Interviewer: A methionine sits on an exposed strand of this target, a PEP-utilising enzyme C-terminal domain-containing protein from Streptomyces sp. ISL-100. Its sequence, possibly a single domain, is: MSLPFINDERELDQVFDALAVEHPDAWGVFVETPAAVDRLPQMLGRGISAVNVGTKDLVQFILAADRLNRDAAHFYDTQHASVLGALERVVRTGSAHGVRAKVFSLAQDLDCYRAVLPADTEYMICAHELTQCTDDSPPEEP

The starting minibinder, 70 residues long, is: PRRLSDDEVFLIAARLAAINGLEPKEFVYDPDDDTYVLYAYKDDSSDPDRIRIVFRREDDDDLFIVQIFN

Backbone model:
Amino acid sequence: MSLPFINDERELDQVFDALAVEHPDAWGVFVETPAAVDRLPQMLGRGISAVNVGTKDLVQFILAADRLNRDAAHFYDTQHASVLGALERVVRTGSAHGVRAKVFSLAQDLDCYRAVLPADTEYMICAHELTQCTDDSPPEEP
Amino acid sequence: PRRLSDDEVFLIAARLAAINGLEPKEFVYDPDDDTYVLYAYKDDSSDPDRIRIVFRREDDDDLFIVQIFN
Repeated sequence: MSLPFINDERELDQVFDALAVEHPDAWGVFVETPAAVDRLPQMLGRGISAVNVGTKDLVQFILAADRLNRDAAHFYDTQHASVLGALERVVRTGSAHGVRAKVFSLAQDLDCYRAVLPADTEYMICAHELTQCTDDSPPEEP
Repeated sequence: PRRLSDDEVFLIAARLAAINGLEPKEFVYDPDDDTYVLYAYKDDSSDPDRIRIVFRREDDDDLFIVQIFN
């Protein structure tokens, strides 16, 4: 089970205490904020076994964008240099701790992301995006 | 929850390749690993090296884990 919107190891500890978690290695996190990118090593130090990049929300927080607000949607850019840097940092931090991060991605971002991320990176792709011919928003994270 | 058929997975893989400017050449299913592999080439590449796109189901819904190797 992976926890959404955990910003750092203190919040992770609070959730684990509240739920009386005995096996941190049954748990993961969604990295969805710049704070979570920065504190990921400390969260991994708690013994979690899964890292998922909530890319839609991460893009919005990095760029102060709101993909659902007409006035802020034009800032939403999944291929922005600061987004790419954050993705690379998460993937490499995970690897340094023996955890392969899963990067939620639009299909059209794969060429861009694979140019900067390790070759063995795992991308989470929603087939719904490809079969229903809807907009190209990233898959919804839990 | 519905498991997608092999034909549906192939269509998804072909669409993903097309979005990324890749020309599909061969589709292979490995039943031992439940893994789908699409071999493709860049449309404008002078390099004959093929690109291997690996698909695996993540859950009962429509999430796939995708890896891409040159």

How do they meet?

Designer: The structures and binding changes here all come from computation, not measurement. The target residues we discuss are numbered 100 and up; lower numbers are the binder's. The binder's fourth strand runs alongside that methionine, Met124, with backbone hydrogen bonds from Phe64 to Ile125 and from Val66 to Tyr123. Its first helix lies against the target's helices around Leu110 and Leu130.

Interviewer: What happens with Ile19 to Leu plus Lys42 to Gly?

Designer: That variant is predicted to bind far more weakly than the start. Ile19, in the helix, rests on Ala107 and Gln108, while Lys42, in a loop, has no consistent partner. With both swapped, the binder finds no reliable placement, and their effects can't be separated here.

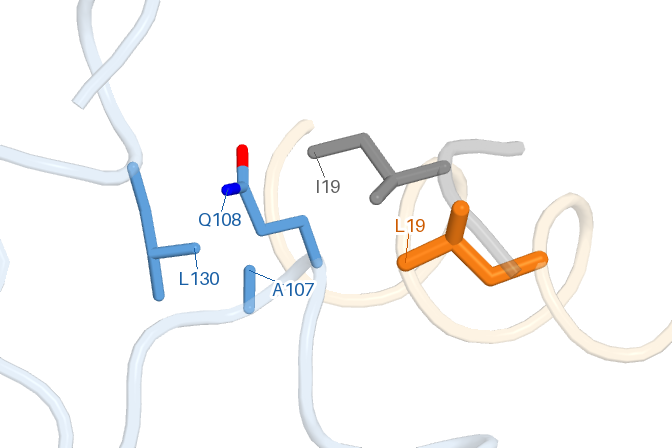
Ile19 to Leu near Ala107 and Gln108, with the old side chain gray, the new one orange and the target's residues blue. In every panel, a dashed line is a polar contact in that particular model; some don't hold up in repeat predictions, and the text doesn't count them.

Interviewer: And Arg15 to Asn with Phe64 to Ile?

Designer: It underperforms badly in silico. Arg15 reaches from the helix to hydrogen-bond with the Leu130 backbone, and Phe64 covers Ala127. Both replacements have less reach, so either might explain why no convincing complex forms.

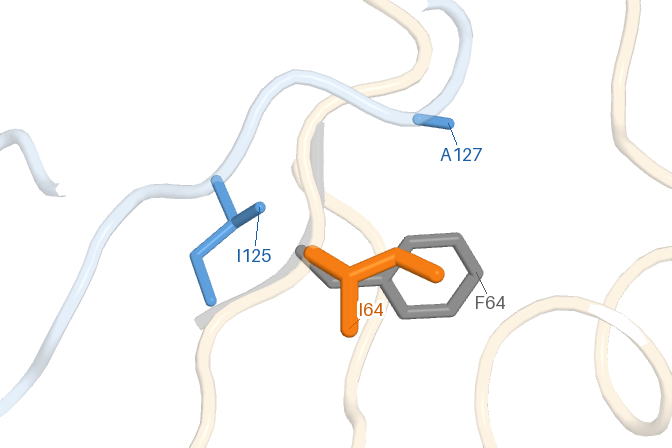
Phe64 to Ile, beside the target's Ile125 and Ala127.

Interviewer: What about Arg15 to Glu with Arg56 to Tyr?

Designer: This is also expected to be a much weaker binder, with no dependable docking. Glutamate can't donate arginine's hydrogen bond to Leu130, and tyrosine can't replace the salt bridge from Arg56, on the third strand, to Glu122. Either loss could matter.

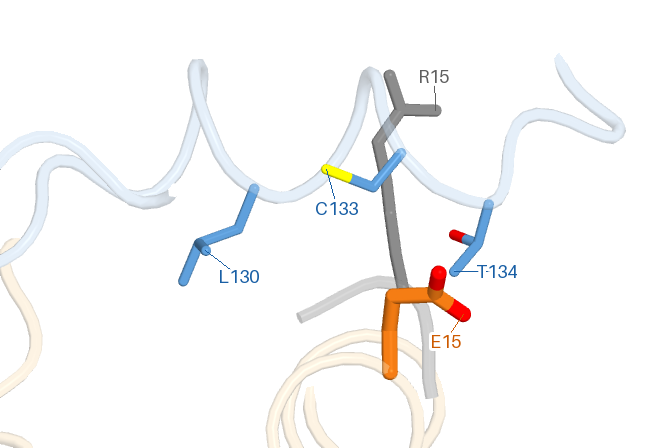
Arg15 to Glu, near the target's Leu130 and Cys133.

Interviewer: Leu16 to Met, alone?

Designer: It is predicted to bind much more weakly. Leu16 nestles among Leu110, Ile125 and Leu130, and with methionine the binder's position becomes uncertain. Both are hydrophobic, so I infer that this spot favors leucine's compact, branched shape.

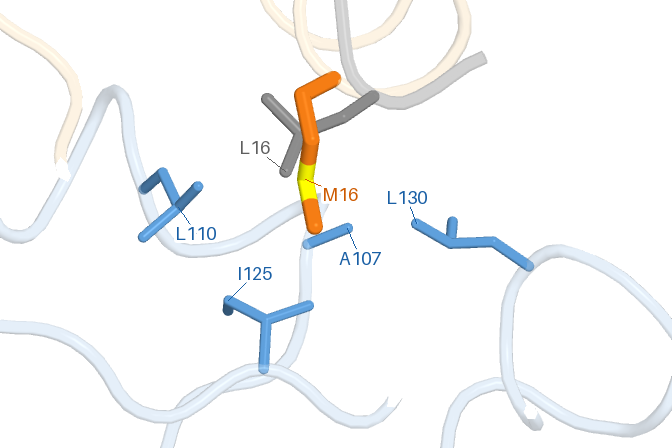
Leu16 to Met, overlaid on the earlier design's pose, with Leu110, Ile125 and Leu130.

Interviewer: And Ile19 to Leu by itself?

Designer: It heavily underperforms in silico, again without a trustworthy complex, so this swap does harm even without Gly42. Moving the side chain's branch outward may spoil the fit against Ala107 and Gln108.

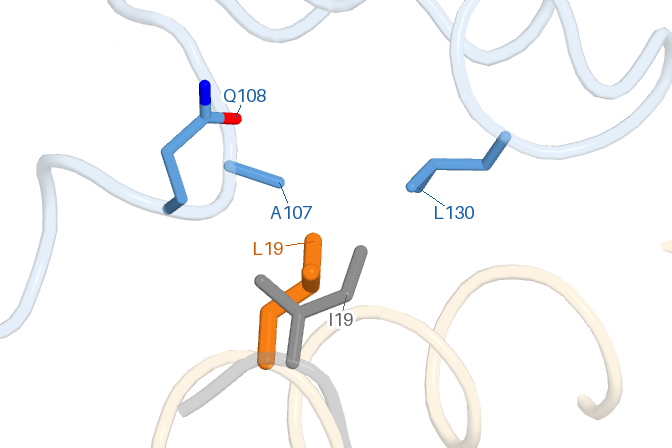
Ile19 to Leu, overlaid on the earlier design's pose, with Ala107 and Gln108.

Interviewer: How does Val37 to Ile with Phe64 to Val fare?

Designer: It is expected to be a far weaker binder, and its placement is unresolved. Val37, on the second strand, has no regular target contact. Losing the ring over Ala127 is a plausible cause, though Ile37 could also disturb the binder's fold.

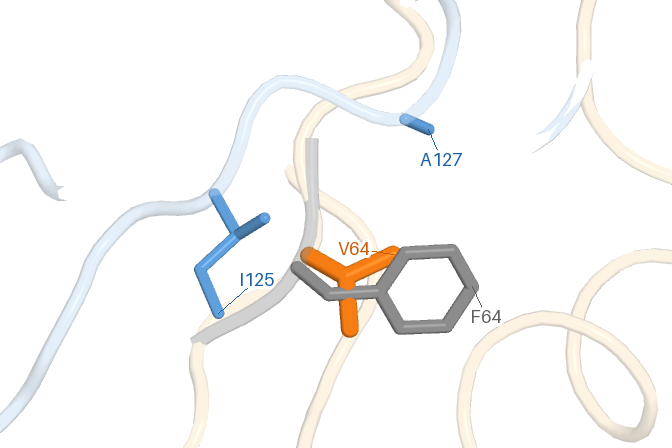
Phe64 to Val, next to the target's Ile125 and Ala127.

Interviewer: What does Asn20 to Leu do?

Designer: It is predicted to bind more tightly and becomes the best design so far. Asn20, in the helix, hydrogen-bonds to the target around Ala107 and Asp111, whereas leucine only grazes those two and Leu110. Residues 15, 16 and 19 also lose some packing, so the contacts don't explain the gain. Perhaps leucine suits the helix better, or costs less to shield from water.

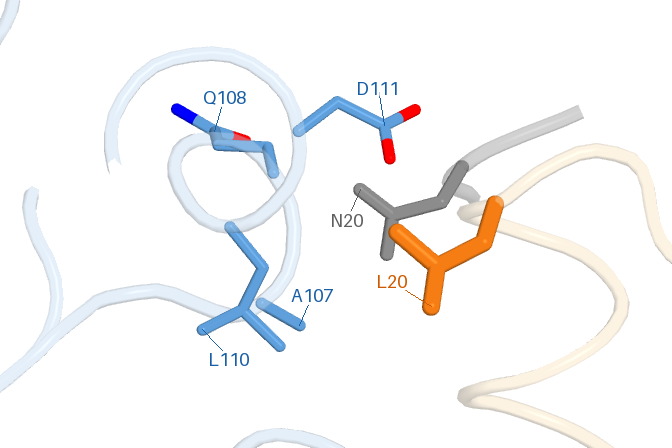
Asn20 to Leu, facing the target's Ala107, Leu110 and Asp111.

Interviewer: Building on that, Ile12 to Met with Leu63 to Met?

Designer: The pair outperforms the Leu20 design in silico, and both swaps carry forward. In the helix, position 12 keeps Leu130 and trades Thr131 for Ala127. On the strand, Met63 retains Phe104, Met124 and Cys126 and adds Ile125. Flexible methionines may mold to these surfaces, but neither can take the credit alone.

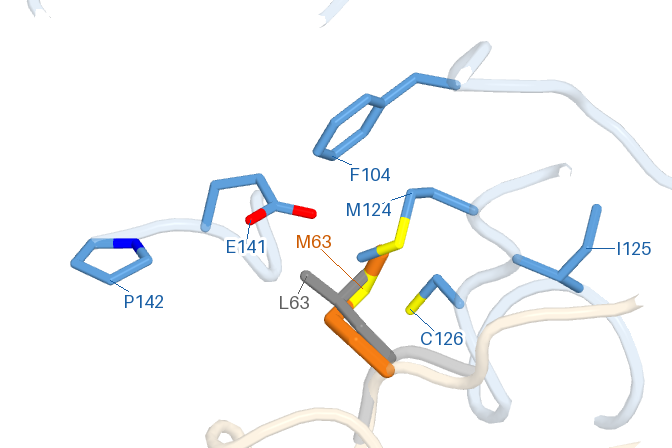
Leu63 to Met, among the target's Phe104, Met124, Ile125 and Cys126.

Interviewer: Then Glu58 to Arg with Met63 to Gln?

Designer: That is expected to be a weaker binder than the best design so far. Glu58, in a loop, has a salt bridge to Lys102 at this stage, which arginine cannot make. Polar Gln63 keeps only Met124 from methionine's hydrophobic patch. The lost packing may be the cause, but the swaps come together.

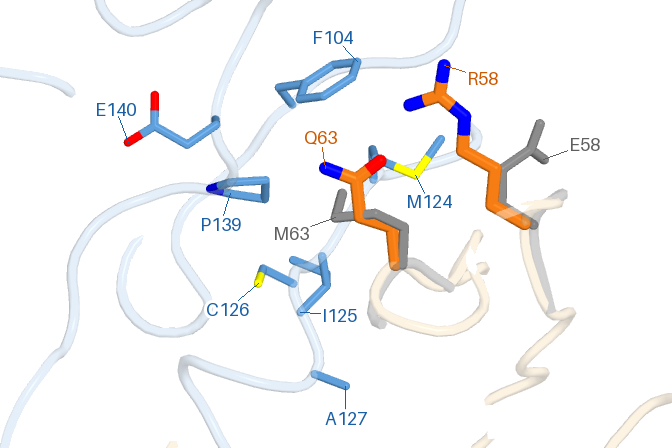
Met63 to Gln and Glu58 to Arg, with the target's Phe104, Met124 and Cys126.

Interviewer: Asp62 to Glu?

Designer: It is predicted to bind about as tightly, and isn't kept. This loop residue loses its contact with His128 but keeps its hydrogen bond to Ala127. That bond joins two backbones, which probably explains why a longer side chain matters little.

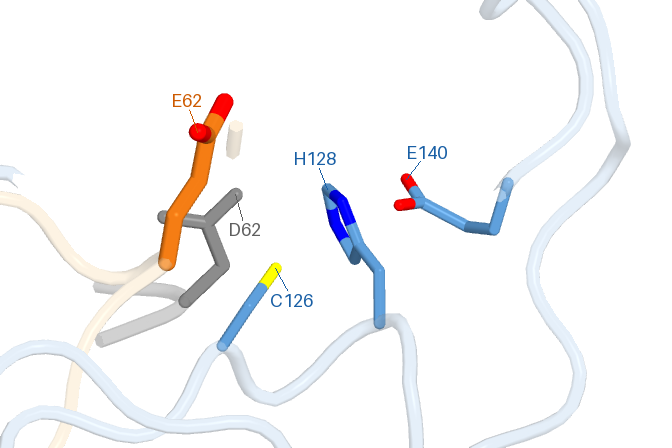
Asp62 to Glu, near the target's Cys126 and His128.

Interviewer: And Ile65 to Ala?

Designer: It performs about equally in silico, so Ile65 stays. Isoleucine lies against Glu122 and Met124, while alanine only brushes that stretch of strand. The extra bulk apparently contributes little.

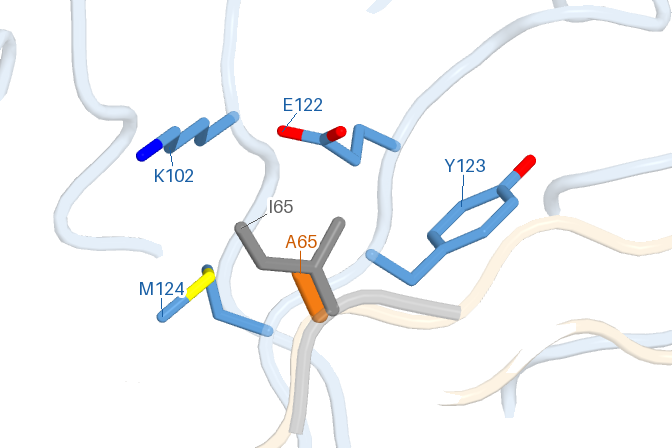
Ile65 to Ala, opposite the target's Glu122 and Met124.

Interviewer: What comes of Leu4 to Pro with Phe64 to Val?

Designer: The variant is predicted to bind more weakly. Both Leu4, in the opening loop, and Phe64 touch Ala127, and neither replacement does. Val64 keeps the backbone bond to Ile125 and leans on that residue instead. Uncovering Ala127 may cost more than new contacts elsewhere repay, including a salt bridge from Lys42 to Asp111.

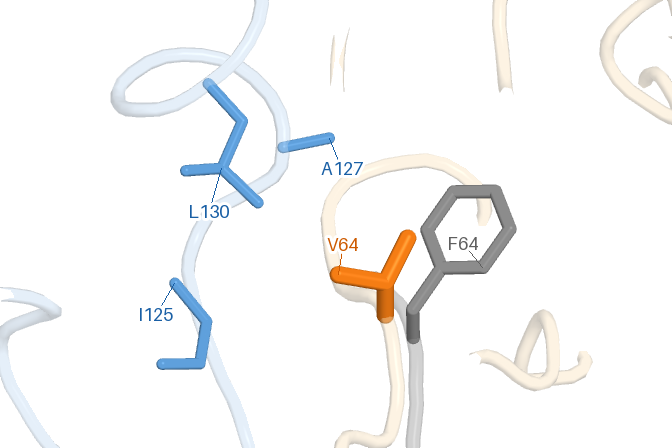
Phe64 to Val, with the target's Ile125, Ala127 and Leu130.

Interviewer: Leu20 to Lys with Gln67 to Asn?

Designer: It is expected to be a much weaker binder, with no credible docked arrangement. Lysine puts a charge beside hydrophobic Leu110. On the strand, Gln67 hydrogen-bonds to the Asp120 backbone, which the shorter asparagine may not reach. Either could be responsible.

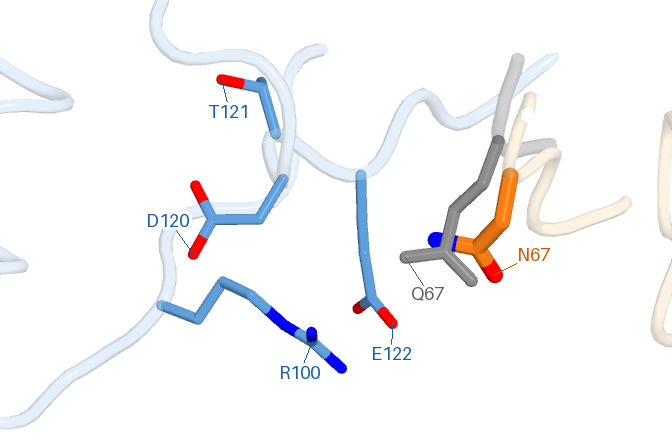
Gln67 to Asn, near the target's Asp120 and Glu122.

Interviewer: What if Phe64 to Val joins Ile65 to Ala?

Designer: Together they underperform in silico. Val64 again keeps its backbone bond but leaves Ala127, and Ala65 touches Glu122 without Met124. Glu58 also sits close to the like-charged Glu122. Since Ala65 alone changes little, losing the phenylalanine is the likelier cause.

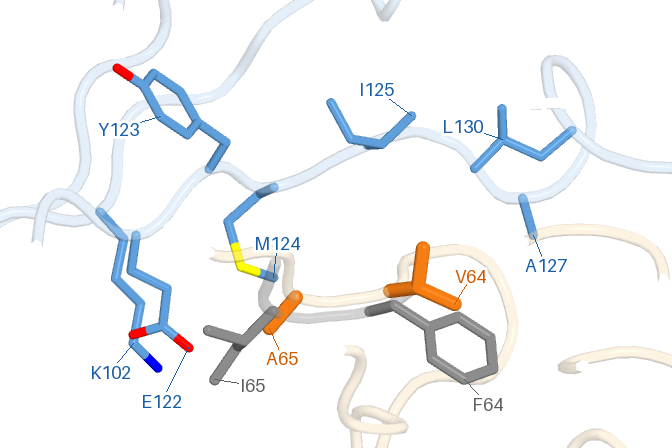
Phe64 to Val and Ile65 to Ala, along the target's Glu122, Met124, Ile125 and Ala127.

Interviewer: And Leu16 to Arg with Asp62 to Glu?

Designer: It is predicted to bind far more weakly. Leu16 now presses on Ala107, Leu110 and Leu130, which arginine hardly reaches, and Ile19 loses Ala107 too. Glu62 keeps its backbone bond and is neutral alone, so I suspect the charged side chain in a hydrophobic pocket.

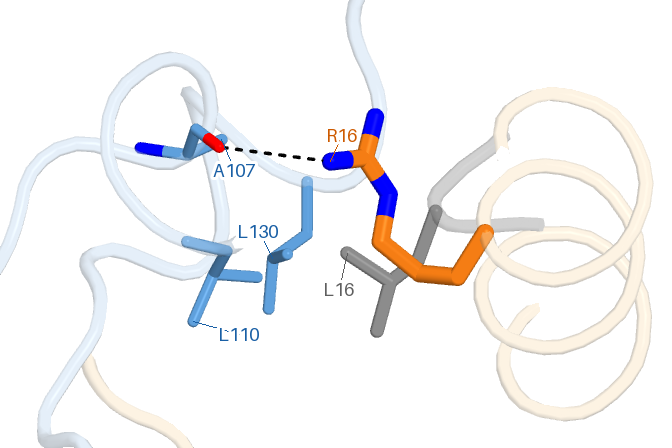
Leu16 to Arg, amid the target's Ala107, Leu110 and Leu130.

Interviewer: How about Ile65 to His?

Designer: It underperforms by a wide margin in silico. Histidine keeps Glu122 and Met124, adds Lys102 and even hydrogen-bonds to Glu122. But the salt bridge from Glu58 to Lys102 disappears, Ile68 leaves Leu110, and Phe69 leaves Asp120. With alanine tolerated here, the ring may be crowding the site and shifting the strand.

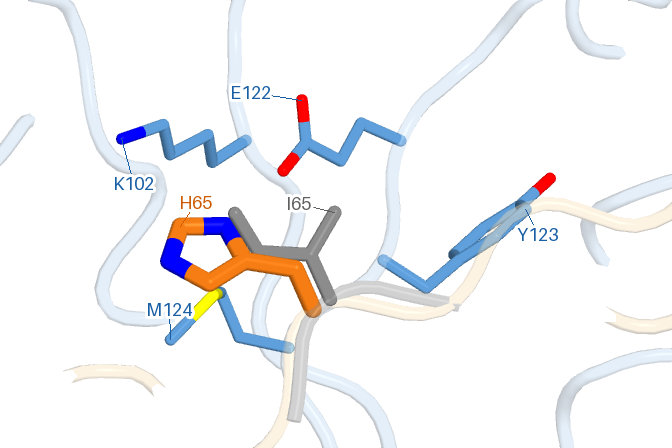
Ile65 to His, beside the target's Lys102, Glu122 and Met124.

Interviewer: Leu20 to Phe?

Designer: It is expected to be a weaker binder. Where leucine makes light contact, phenylalanine lies against Leu110, Asp111 and Arg114. The added contact doesn't help, possibly because a large nonpolar ring shields those charged groups from water.

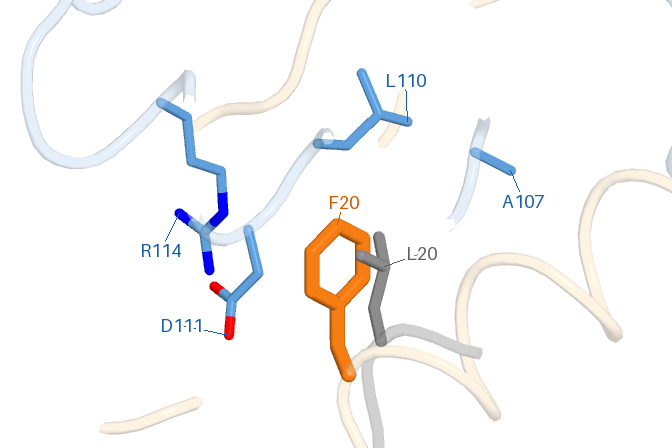
Leu20 to Phe, against the target's Leu110, Asp111 and Arg114.

Interviewer: And Ala18 to Arg with Glu58 to Asp?

Designer: This variant outperforms the best design so far in silico, and both swaps are kept. Helix position 18 has no lasting target contact before or after. Asp58 stays on Met124 but gives up the salt bridge to Lys102, so that bridge seems dispensable. The contacts offer no reason for the gain, and I can't assign it to either swap.

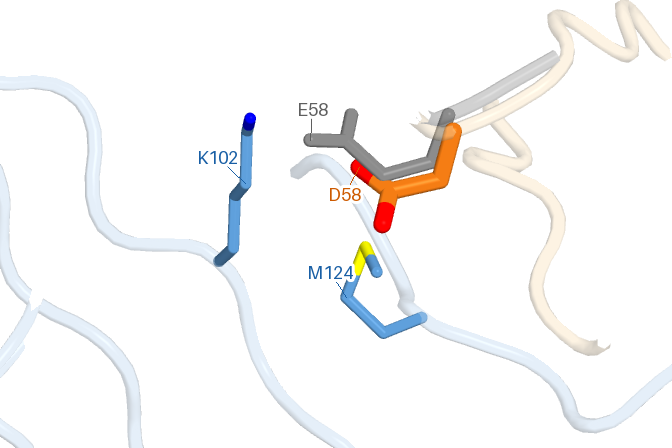
Glu58 to Asp, near the target's Lys102 and Met124.

Interviewer: Which design is best overall?

Designer: That one, carrying Met12, Arg18, Leu20, Asp58 and Met63. It is predicted to bind far more tightly than the start, with a confidently modelled interface. Its sequence is: PRRLSDDEVFLMAARLARILGLEPKEFVYDPDDDTYVLYAYKDDSSDPDRIRIVFRRDDDDDMFIVQIFN

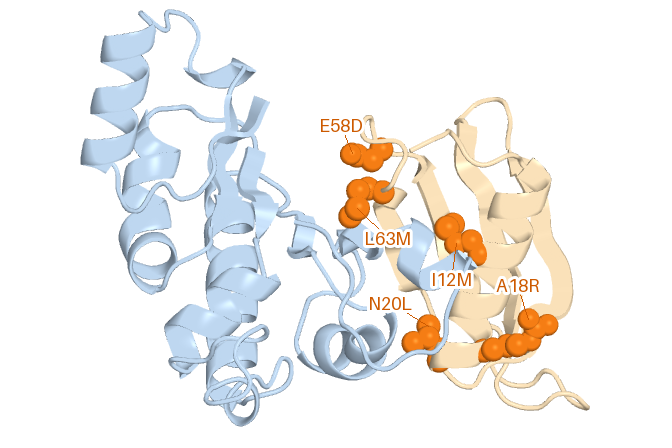
The whole final complex, with the target pale blue, the binder pale orange and the side chains that differ from the start as orange spheres.

Interviewer: So what does this target want from a binder?

Designer: The predictions favor a strand paired with the target's Tyr123 and Ile125, beside a helix covering Ala107, Leu110 and Leu130. On the helix, they favor precise hydrophobic shapes: leucine at 16, isoleucine at 19, and leucine over asparagine or phenylalanine at 20. On the strand, they favor phenylalanine at 64 over Ala127 and a flexible hydrophobic residue at 63 across Phe104, Met124 and Cys126.

Met12 and the polar contacts of Arg15, Arg56 and Gln67 look worth keeping, though none is tested alone. Position 62 accepts either acidic side chain, and 65 can shrink to alanine. The predictions argue against methionine or arginine at 16, leucine at 19, a smaller branched residue at 64, and a ring at 20 or histidine at 65, even where those rings add contacts.